Q: How does this 93-residue minibinder sit on the cyclophilin-type domain of Saccharomyces cerevisiae peptidyl-prolyl isomerase CWC27?

Target: TTAKCILYTTKGNIAIELWAKECPETCKRFLSMLSDGTFTNGEFKELKPTQWLMFNANSTGEYRTVAEEKNPRIRFNRDGLLGWDRRRNTWFITVLADSKHVLNDCNVFGKIVGKSIYIFREILGGEIEASSRDNDVKRFMYPAVLKDVEI

Starting binder: DEDLDFEEEEEIYEEEMEFAEEFLKEHPELKKAAEKAIKIRRDYFYGKKKYGTPSVSYNALKANIFFAYLILLKENDEKALEKIKKVLEELAQ

Computed backbone of the complex, before any changes:
């Protein structure tokens, strides 16, 4: 019931597994937007420390909101989970196993697999823009950029 | 599926601790700060294992980043040691 893909980023390759049986509409939307280029050259730009790394896409406002898809197996009990932010029509990755940071209006639909978790953690260590250092949400000076995908 | 994920995480954790031990031997000048990062990583891992939802902090994030840089160092990344020193300085504050 899982689909897999590899994200080719400027900071390394991230392997992910998607829970297509449990979250079929979210996975379909995610894969569609990867395939049609909507996420190409998007950036892993915004970090809320301890909570999430948000993916910034060029334009997602044209898409209808994905319906809520809850997976009863999903708890925010680990880092590296993929979540879909239904309000922004984009996605994020959980940063720590923090059960207290549940985003409203999100679907959790996959995870980073294997040692590619270290590529994700390296991204988290990037330089933060000076203008955002005192903000709750930080912005990377040199964000990782999604260049291609393998499905 | 949850059992497989935990077993993978435990194997990763054990490898991380082996790399950290080697790091302490090779870089005694950084021992105090690295031991802090190791303790924070251990507390995070045990908290997740024992309670399912560990206590988290900005230092837990930095400790996770430190261990990613240790992997880079073991893979002979030329910039890894500089990154390690920077994150350890941040943890020492």
């Amino acid at each position: 019931t899982t689909a897999k893909c590899i994200l080719y980023t400027t900071k390394g390759n991230i392997a992910i597994e998607l829970w297509a049986k449990e979250c079929p509409e979210t996975c379909k939307r995610f894969l569609s937007m990867l395939s049609d280029g909507t996420f190409t050259n998007g950036e892993f730009k915004e970090l809320k420390p301890t909570q999430w790394l948000m993916f910034n896409a060029n334009s997602t406002g044209e898409y209808r909101t994905v319906a809520e898809e809850k997976n009863p197996r999903i708890r925010f009990n680990r880092d590296g989970l993929l979540g879909w932010d239904r309000r922004r029509n984009t996605w994020f990755i959980t940063v720590l196993a923090d059960s207290k940071h549940v985003l409203n209006d999100c679907n959790v639909f996959g995870k980073i697999v294997g040692k590619s978790i270290y590529i994700f953690r390296e991204i988290l260590g990037g330089e933060i823009e000076a203008s955002s250092r005192d903000n709750d949400v930080k912005r990377f000076m040199y964000p990782a950029v999604l260049k291609d995908v393998e499905i | 599926d949850e059992d497989l994920d935990f077993e993978e995480e435990e194997e990763i954790y054990e490898e991380e601790m082996e790399f950290a031990e080697e790091f302490l031997k090779e870089h005694p000048e950084l021992k105090k700060a690295a031991e802090k990062a190791i303790k924070i990583r251990r507390d995070y891992f045990y908290g997740k294992k024992k309670y399912g939802t560990p206590s988290v902090s900005y230092n837990a994030l930095k400790a996770n980043i430190f261990f990613a840089y240790l992997i880079l160092l073991k893979e002979n990344d030329e910039k890894a040691l500089e990154k390690i020193k920077k994150v350890l300085e941040e943890l020492a504050q």

A: Its helix 3 lies across target Pro49, Leu96 and the helical stretch from Tyr118 to Gly125. Helix 1 forms salt bridges to target Lys115 and Arg121, while helix 2 reaches target Ala97. All structures and outcomes here are computed, and none is measured.

Q: What do the binder substitutions p.Thr53Gly, p.Val56Gly and p.Ile71Ala do together?

A: In helix 3, Val56 touches target Leu96 and Asp98, and Ile71 touches target Tyr118; loop residue Thr53 has no stable partner. Predicted binding is much weaker. Ala71 keeps its contact, but neither glycine engages and the binder shifts. Added flexibility may loosen the start of helix 3, though no single substitution can be blamed.

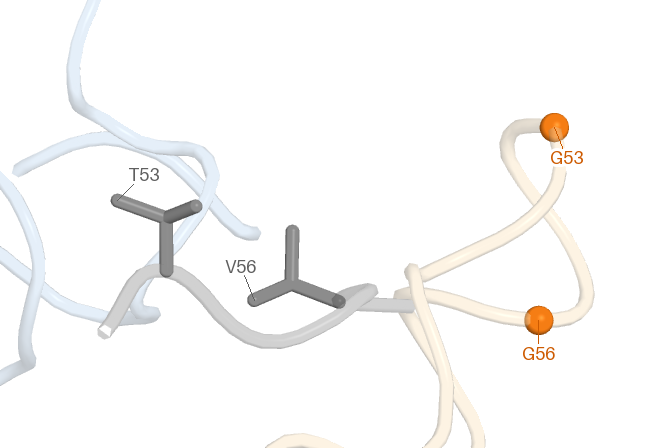
Overlay of p.Val56Gly and p.Thr53Gly, old side chains gray and new orange, with target residues, blue elsewhere, too distant to draw. These views use one predicted model apiece and draw its polar contacts as dashes; the description keeps to bonds found in a majority of the models.

Q: And p.Tyr44Ala, in helix 2?

A: The tyrosine rests against target Leu96 and Ala97, hydrogen-bonding to the latter's backbone. The modelled interface deteriorates. Alanine reaches neither, the pose moves, and binder Pro54 and Val56 lose their contacts too, suggesting that the ring braces this region.

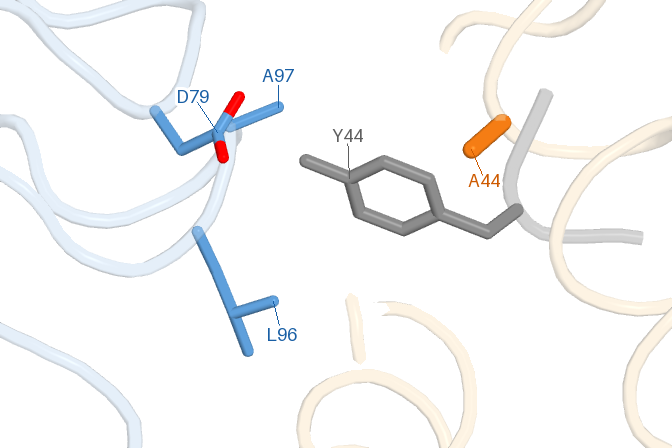
The p.Tyr44Ala site with target Asp79, Leu96 and Ala97.

Q: How about p.Phe6Leu, p.His27Tyr and p.Val56Pro?

A: Only Val56 has steady partners, target Leu96 and Asp98; Phe6 lies in helix 1 and His27 in a loop. Predicted binding is essentially unchanged, so the starting design stays. Pro56 meets target Leu96 and Lys100, and proline is often tolerated near a helix's beginning.

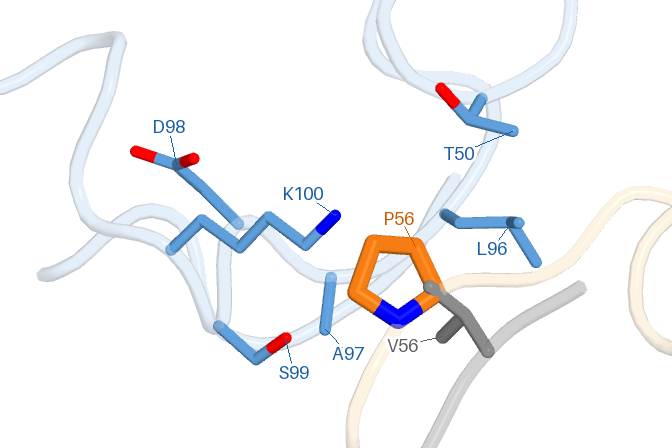
The p.Val56Pro site with target Thr50 and Leu96 through Lys100.

Q: What follows from p.Ala68Gly?

A: This helix 3 alanine nestles against target Tyr118 and Arg121. The calculation strongly disfavors the candidate. Glycine hardly reaches either, and binder Glu15 and Glu16 lose contacts. The missing methyl probably costs both packing and helix stability.

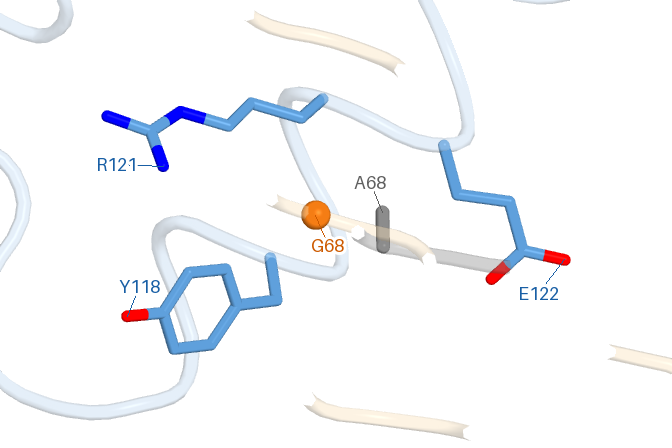
Target Tyr118, Arg121 and Glu122 around p.Ala68Gly.

Q: What about p.Leu61Tyr, in the same helix?

A: Leucine contacts target Pro49 and Leu124. The predicted effect is negative. Tyrosine keeps both, adds target Val95 and hydrogen-bonds to the Leu124 backbone, but binder Glu16 and Val56 lose some packing. A larger, more polar group in this hydrophobic patch may disturb the fit elsewhere.

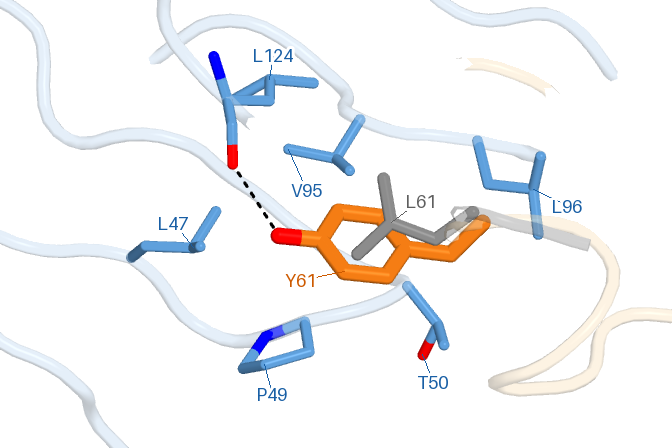
The p.Leu61Tyr site with target Pro49, Val95 and Leu124.

Q: And p.Glu16Arg, in helix 1?

A: Glutamate lies against target Tyr118, hydrogen-bonds to it and pairs with target Arg121. Predicted binding is far weaker. The binder can no longer be placed reliably, so its new contacts are unknown. Repulsion between the arginines is a plausible cause.

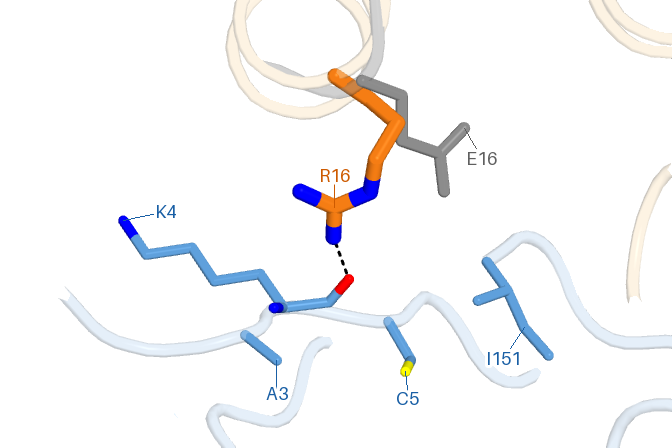
Overlay of p.Glu16Arg with target Ala3, Lys4, Cys5 and Ile151.

Q: How does p.Ala37Pro fare?

A: Ala37, in helix 2, makes no lasting target contact. The modelled interface improves slightly, and this candidate becomes the running best. Proline has no steady partner either, so the contacts leave the gain unexplained.

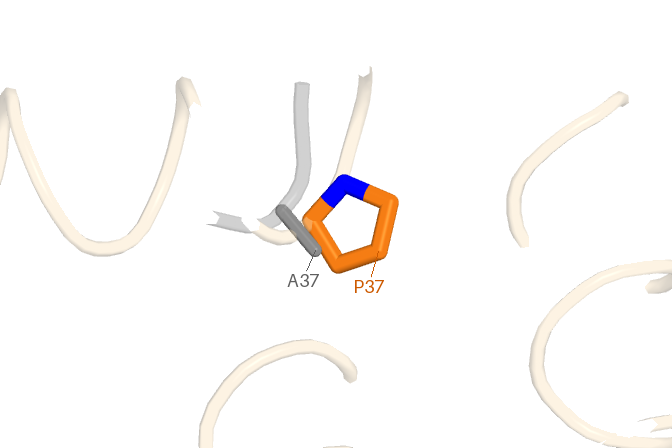
The p.Ala37Pro site, with no target residue near enough to draw.

Q: On that background, what do p.Thr53Ser, p.Val56Gly and p.Ile71Ala do?

A: Thr53 grazes target Ser99, Val56 touches target Leu96, and Ile71 meets target Tyr118. Predicted binding is stronger, and all three are carried forward. Ser53 and Gly56 have no stable partners, while Ala71 stays on Tyr118 and binder Glu15 gains packing and a hydrogen bond there. Alanine may make room for this, but its effect is not isolated. The earlier, similar trio had Gly53 and lacked Pro37, so context evidently matters.

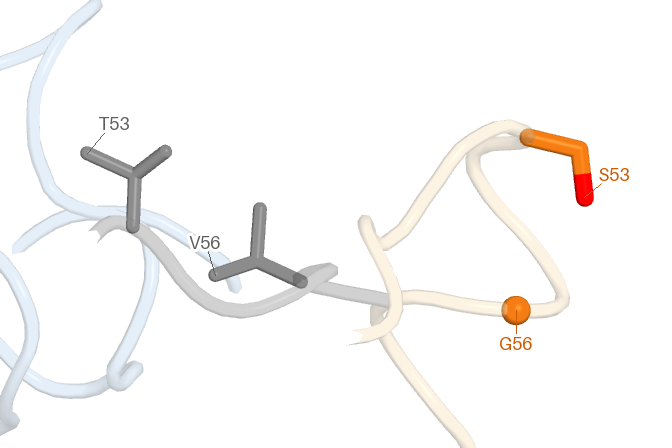
Overlay of p.Val56Gly and p.Thr53Ser, with no target residue in range.

Q: What happens with p.Glu9Gln?

A: This helix 1 glutamate only brushes target Asn77 and Arg78. The calculation favors the substitution, which joins the running best. Glutamine hydrogen-bonds to Asn77 and lies against Arg78, and the binder's N-terminal end gains contacts. Glu9 sits near target Asp79 in the starting design, so a neutral amide may relieve repulsion while supplying a hydrogen-bond donor.

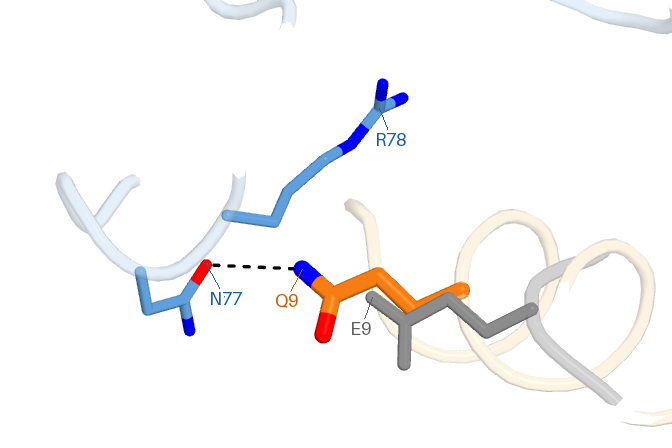
Target Asn77 and Arg78 beside p.Glu9Gln.

Q: And p.Tyr69Phe, in helix 3?

A: In the running best, Tyr69 only skims target Glu122 and Gly125. The predicted effect is slightly negative. Phenylalanine retains a faint contact with Glu122, while binder Ala60 and Ile65 lose some hydrophobic packing. The hydroxyl may help seat the helix, though it has no steady hydrogen bond to the target at this stage.

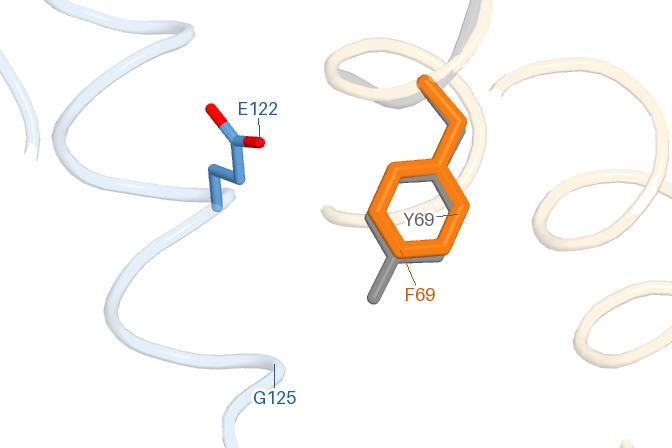
The p.Tyr69Phe site with target Glu122 and Gly125.

Q: What does p.Asp1Glu do at the N-terminus?

A: Asp1 touches target Arg73, and its backbone hydrogen-bonds to target Arg75. The predicted effect is neutral, and aspartate stays. Glu1 keeps the Arg73 contact without that bond, while binder Asp3 gains a salt bridge to Arg75, perhaps compensating.

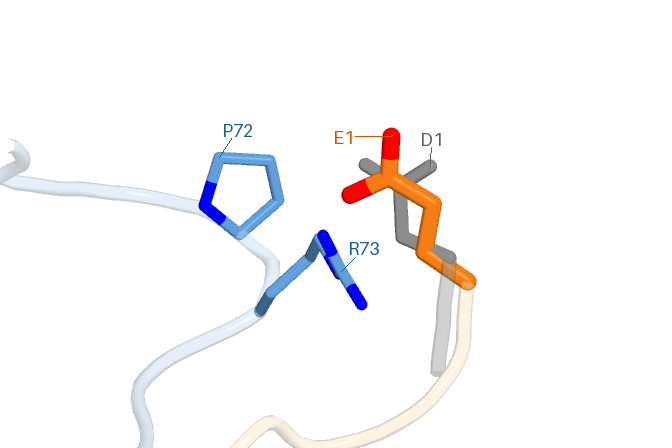
Target Pro72 and Arg73 beside p.Asp1Glu.

Q: How about p.Arg41Glu, p.Asn64Tyr and p.Ala68Val?

A: Arg41, in helix 2, sits near the like-charged target Arg121. Binder Asn64 and Ala68 both touch that arginine, and Ala68 also meets target Tyr118. The modelled interface deteriorates sharply. In a different pose, Glu41 bonds to target Tyr118 and Arg121, Tyr64 meets target Asp79 and Arg121, and Val68 moves to target Val95. Extra bulk on helix 3 may dislodge it, masking any benefit of the charge reversal.

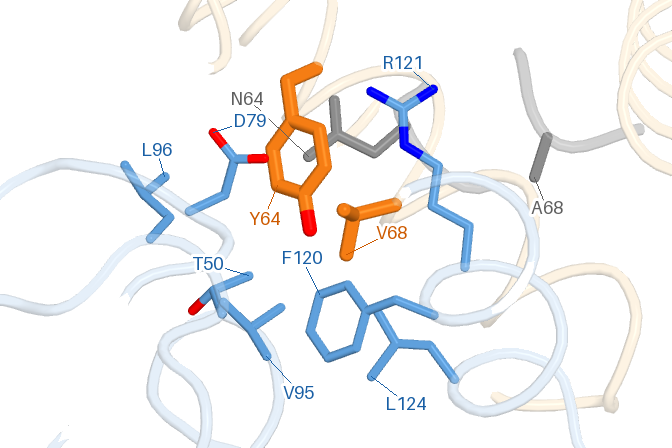
The p.Asn64Tyr and p.Ala68Val sites with target Asp79, Val95 and Arg121.

Q: And p.Glu15Ala, p.Ser57Tyr and p.Asn64Lys?

A: Glu15 forms a salt bridge with target Lys115 and a hydrogen bond with target Tyr118; Ser57 touches target Thr50, and Asn64 target Arg121. Predicted binding is much weaker. Ala15 scarcely reaches Tyr118, and Tyr57 adds target Leu96. Lys64 pairs with target Asp79 but brings positive charge beside Arg121. Lost glutamate bonds, crowding and repulsion could each contribute.

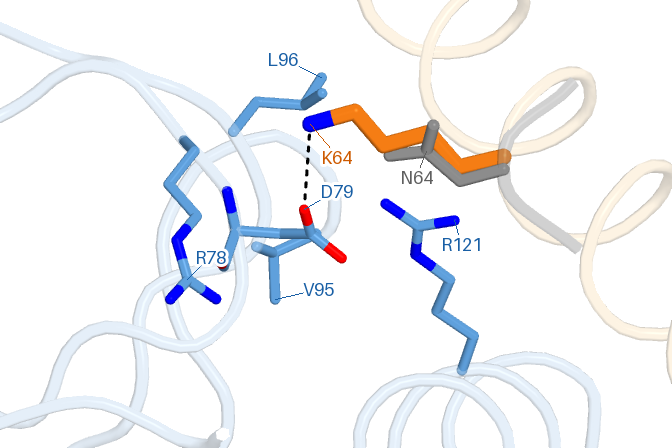
Target Asp79, Leu96 and Arg121 around p.Asn64Lys.

Q: What comes of p.Leu4Glu, in the N-terminal loop?

A: Leucine lies against target Trp19, Glu22 and Arg73, sharing a backbone hydrogen bond with Arg73. Predicted binding stays about level, and the substitution is not kept. Glu4 disengages, but binder Glu2 gains a salt bridge to target Arg75, suggesting that this acidic tail has alternative ways to settle.

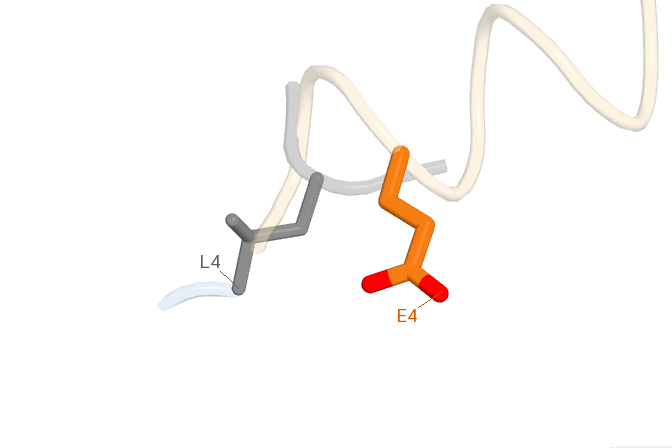
Overlay of p.Leu4Glu, with no target residue close enough to show.

Q: What if p.Leu4Glu comes with p.Phe19Leu and p.Tyr69Phe?

A: Leu4 has those same partners, Phe19 in helix 1 touches target Tyr118, and Tyr69 grazes target Glu122 and Gly125. The calculation shows no clear preference, so the running best stands. Glu4 again lets go and Leu19 hardly reaches Tyr118, while Phe69 settles against Glu122 and Gly125. Gains and losses may cancel.

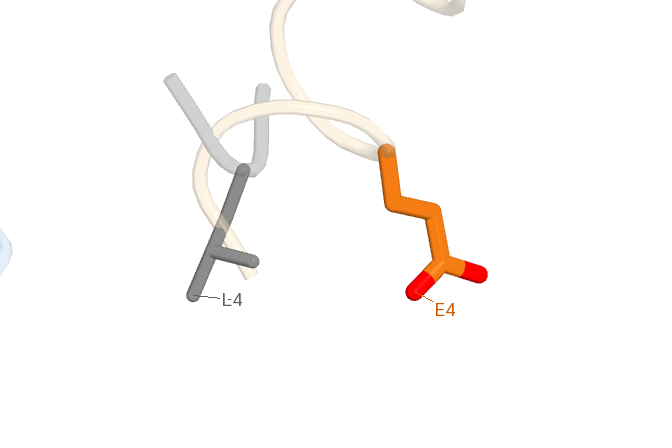
Overlay of p.Leu4Glu in this combination, with no target residue in range.

Q: How do p.Tyr58Glu, p.Asn64Tyr and p.Ala71Gly fare?

A: Along helix 3, Tyr58 covers target Pro49 and Thr50, Asn64 meets target Arg121, and Ala71 meets target Tyr118. The predicted effect is strongly negative. Glu58 and Gly71 keep only marginal contact, while Tyr64 spreads over target Asp79, Leu96 and Arg121. Reduced packing on either side of a bulkier middle may unseat the helix, but the effects cannot be separated.

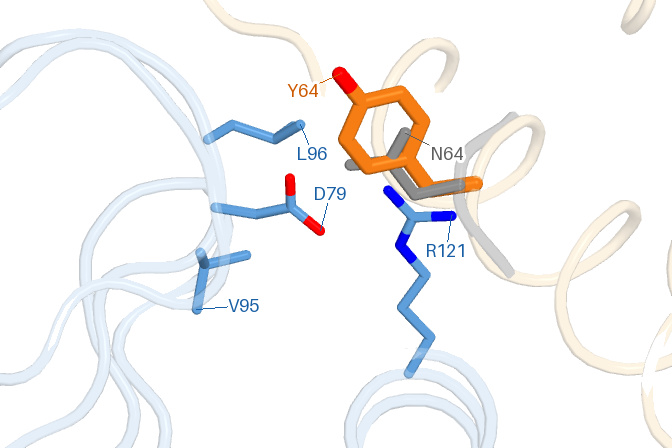
The p.Asn64Tyr site with target Asp79, Val95, Leu96 and Arg121.

Q: And p.Ala68Arg?

A: The alanine's methyl still sits against target Tyr118 and Arg121. This candidate is heavily disfavored by the calculation. Arginine touches target Arg121 and Glu122 and hydrogen-bonds to the Arg121 backbone, but binder positions 15, 16 and 68 all lose packing on Tyr118. Together with the glycine result, this suggests a space suited to a methyl group.

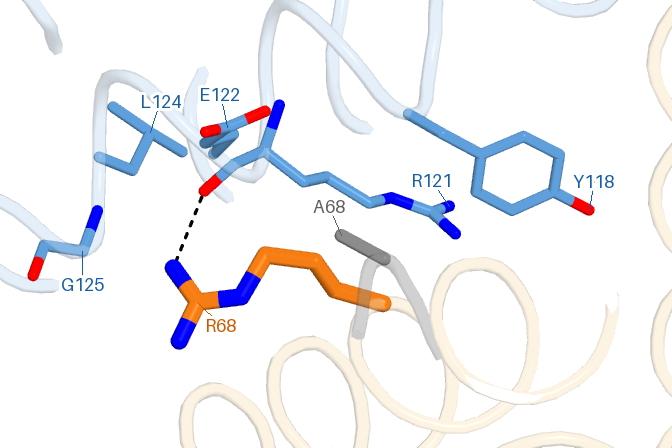
Target Tyr118, Arg121 and Glu122 around p.Ala68Arg.

Q: Which design is best overall?

A: It carries p.Glu9Gln, p.Ala37Pro, p.Thr53Ser, p.Val56Gly and p.Ile71Ala. Its predicted binding is far stronger than the starting design's, and its interface is modelled with confidence.

Final binder: DEDLDFEEQEEIYEEEMEFAEEFLKEHPELKKAAEKPIKIRRDYFYGKKKYGSPSGSYNALKANIFFAYLALLKENDEKALEKIKKVLEELAQ

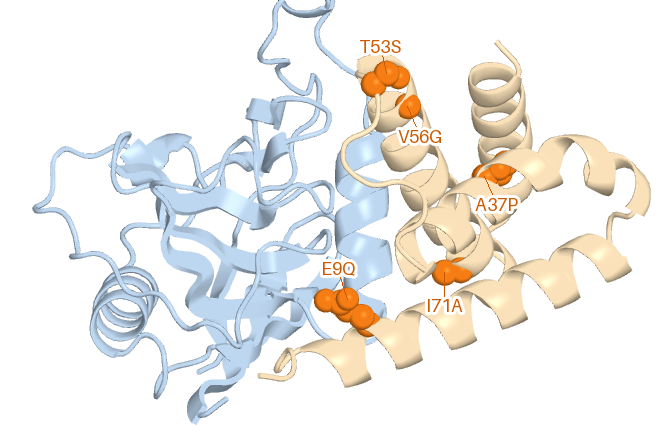
The final complex, target pale blue and binder pale orange, with side chains that differ from the start as orange spheres.

Q: What does this target want from a binder?

A: The predictions favor a close fit around target Tyr118 and Arg121, with alanine at binder position 68 and glutamate at 16. They also favor leucine at 61 against target Pro49, Val95 and Leu124, and neutral glutamine at 9 beside target Asn77 and Arg78. Binder Tyr44 is preferred to alanine in the starting pose. Support for binder Glu15, Tyr58, a compact Asn64 and Ala71 is less direct, coming only from combined substitutions.

The binder's N-terminal tail tolerates the changes tried. The calculation argues against positive charge at binder position 16, glycine or arginine at 68, and extra bulk along the contact face of helix 3, even when the larger side chain makes new bonds of its own.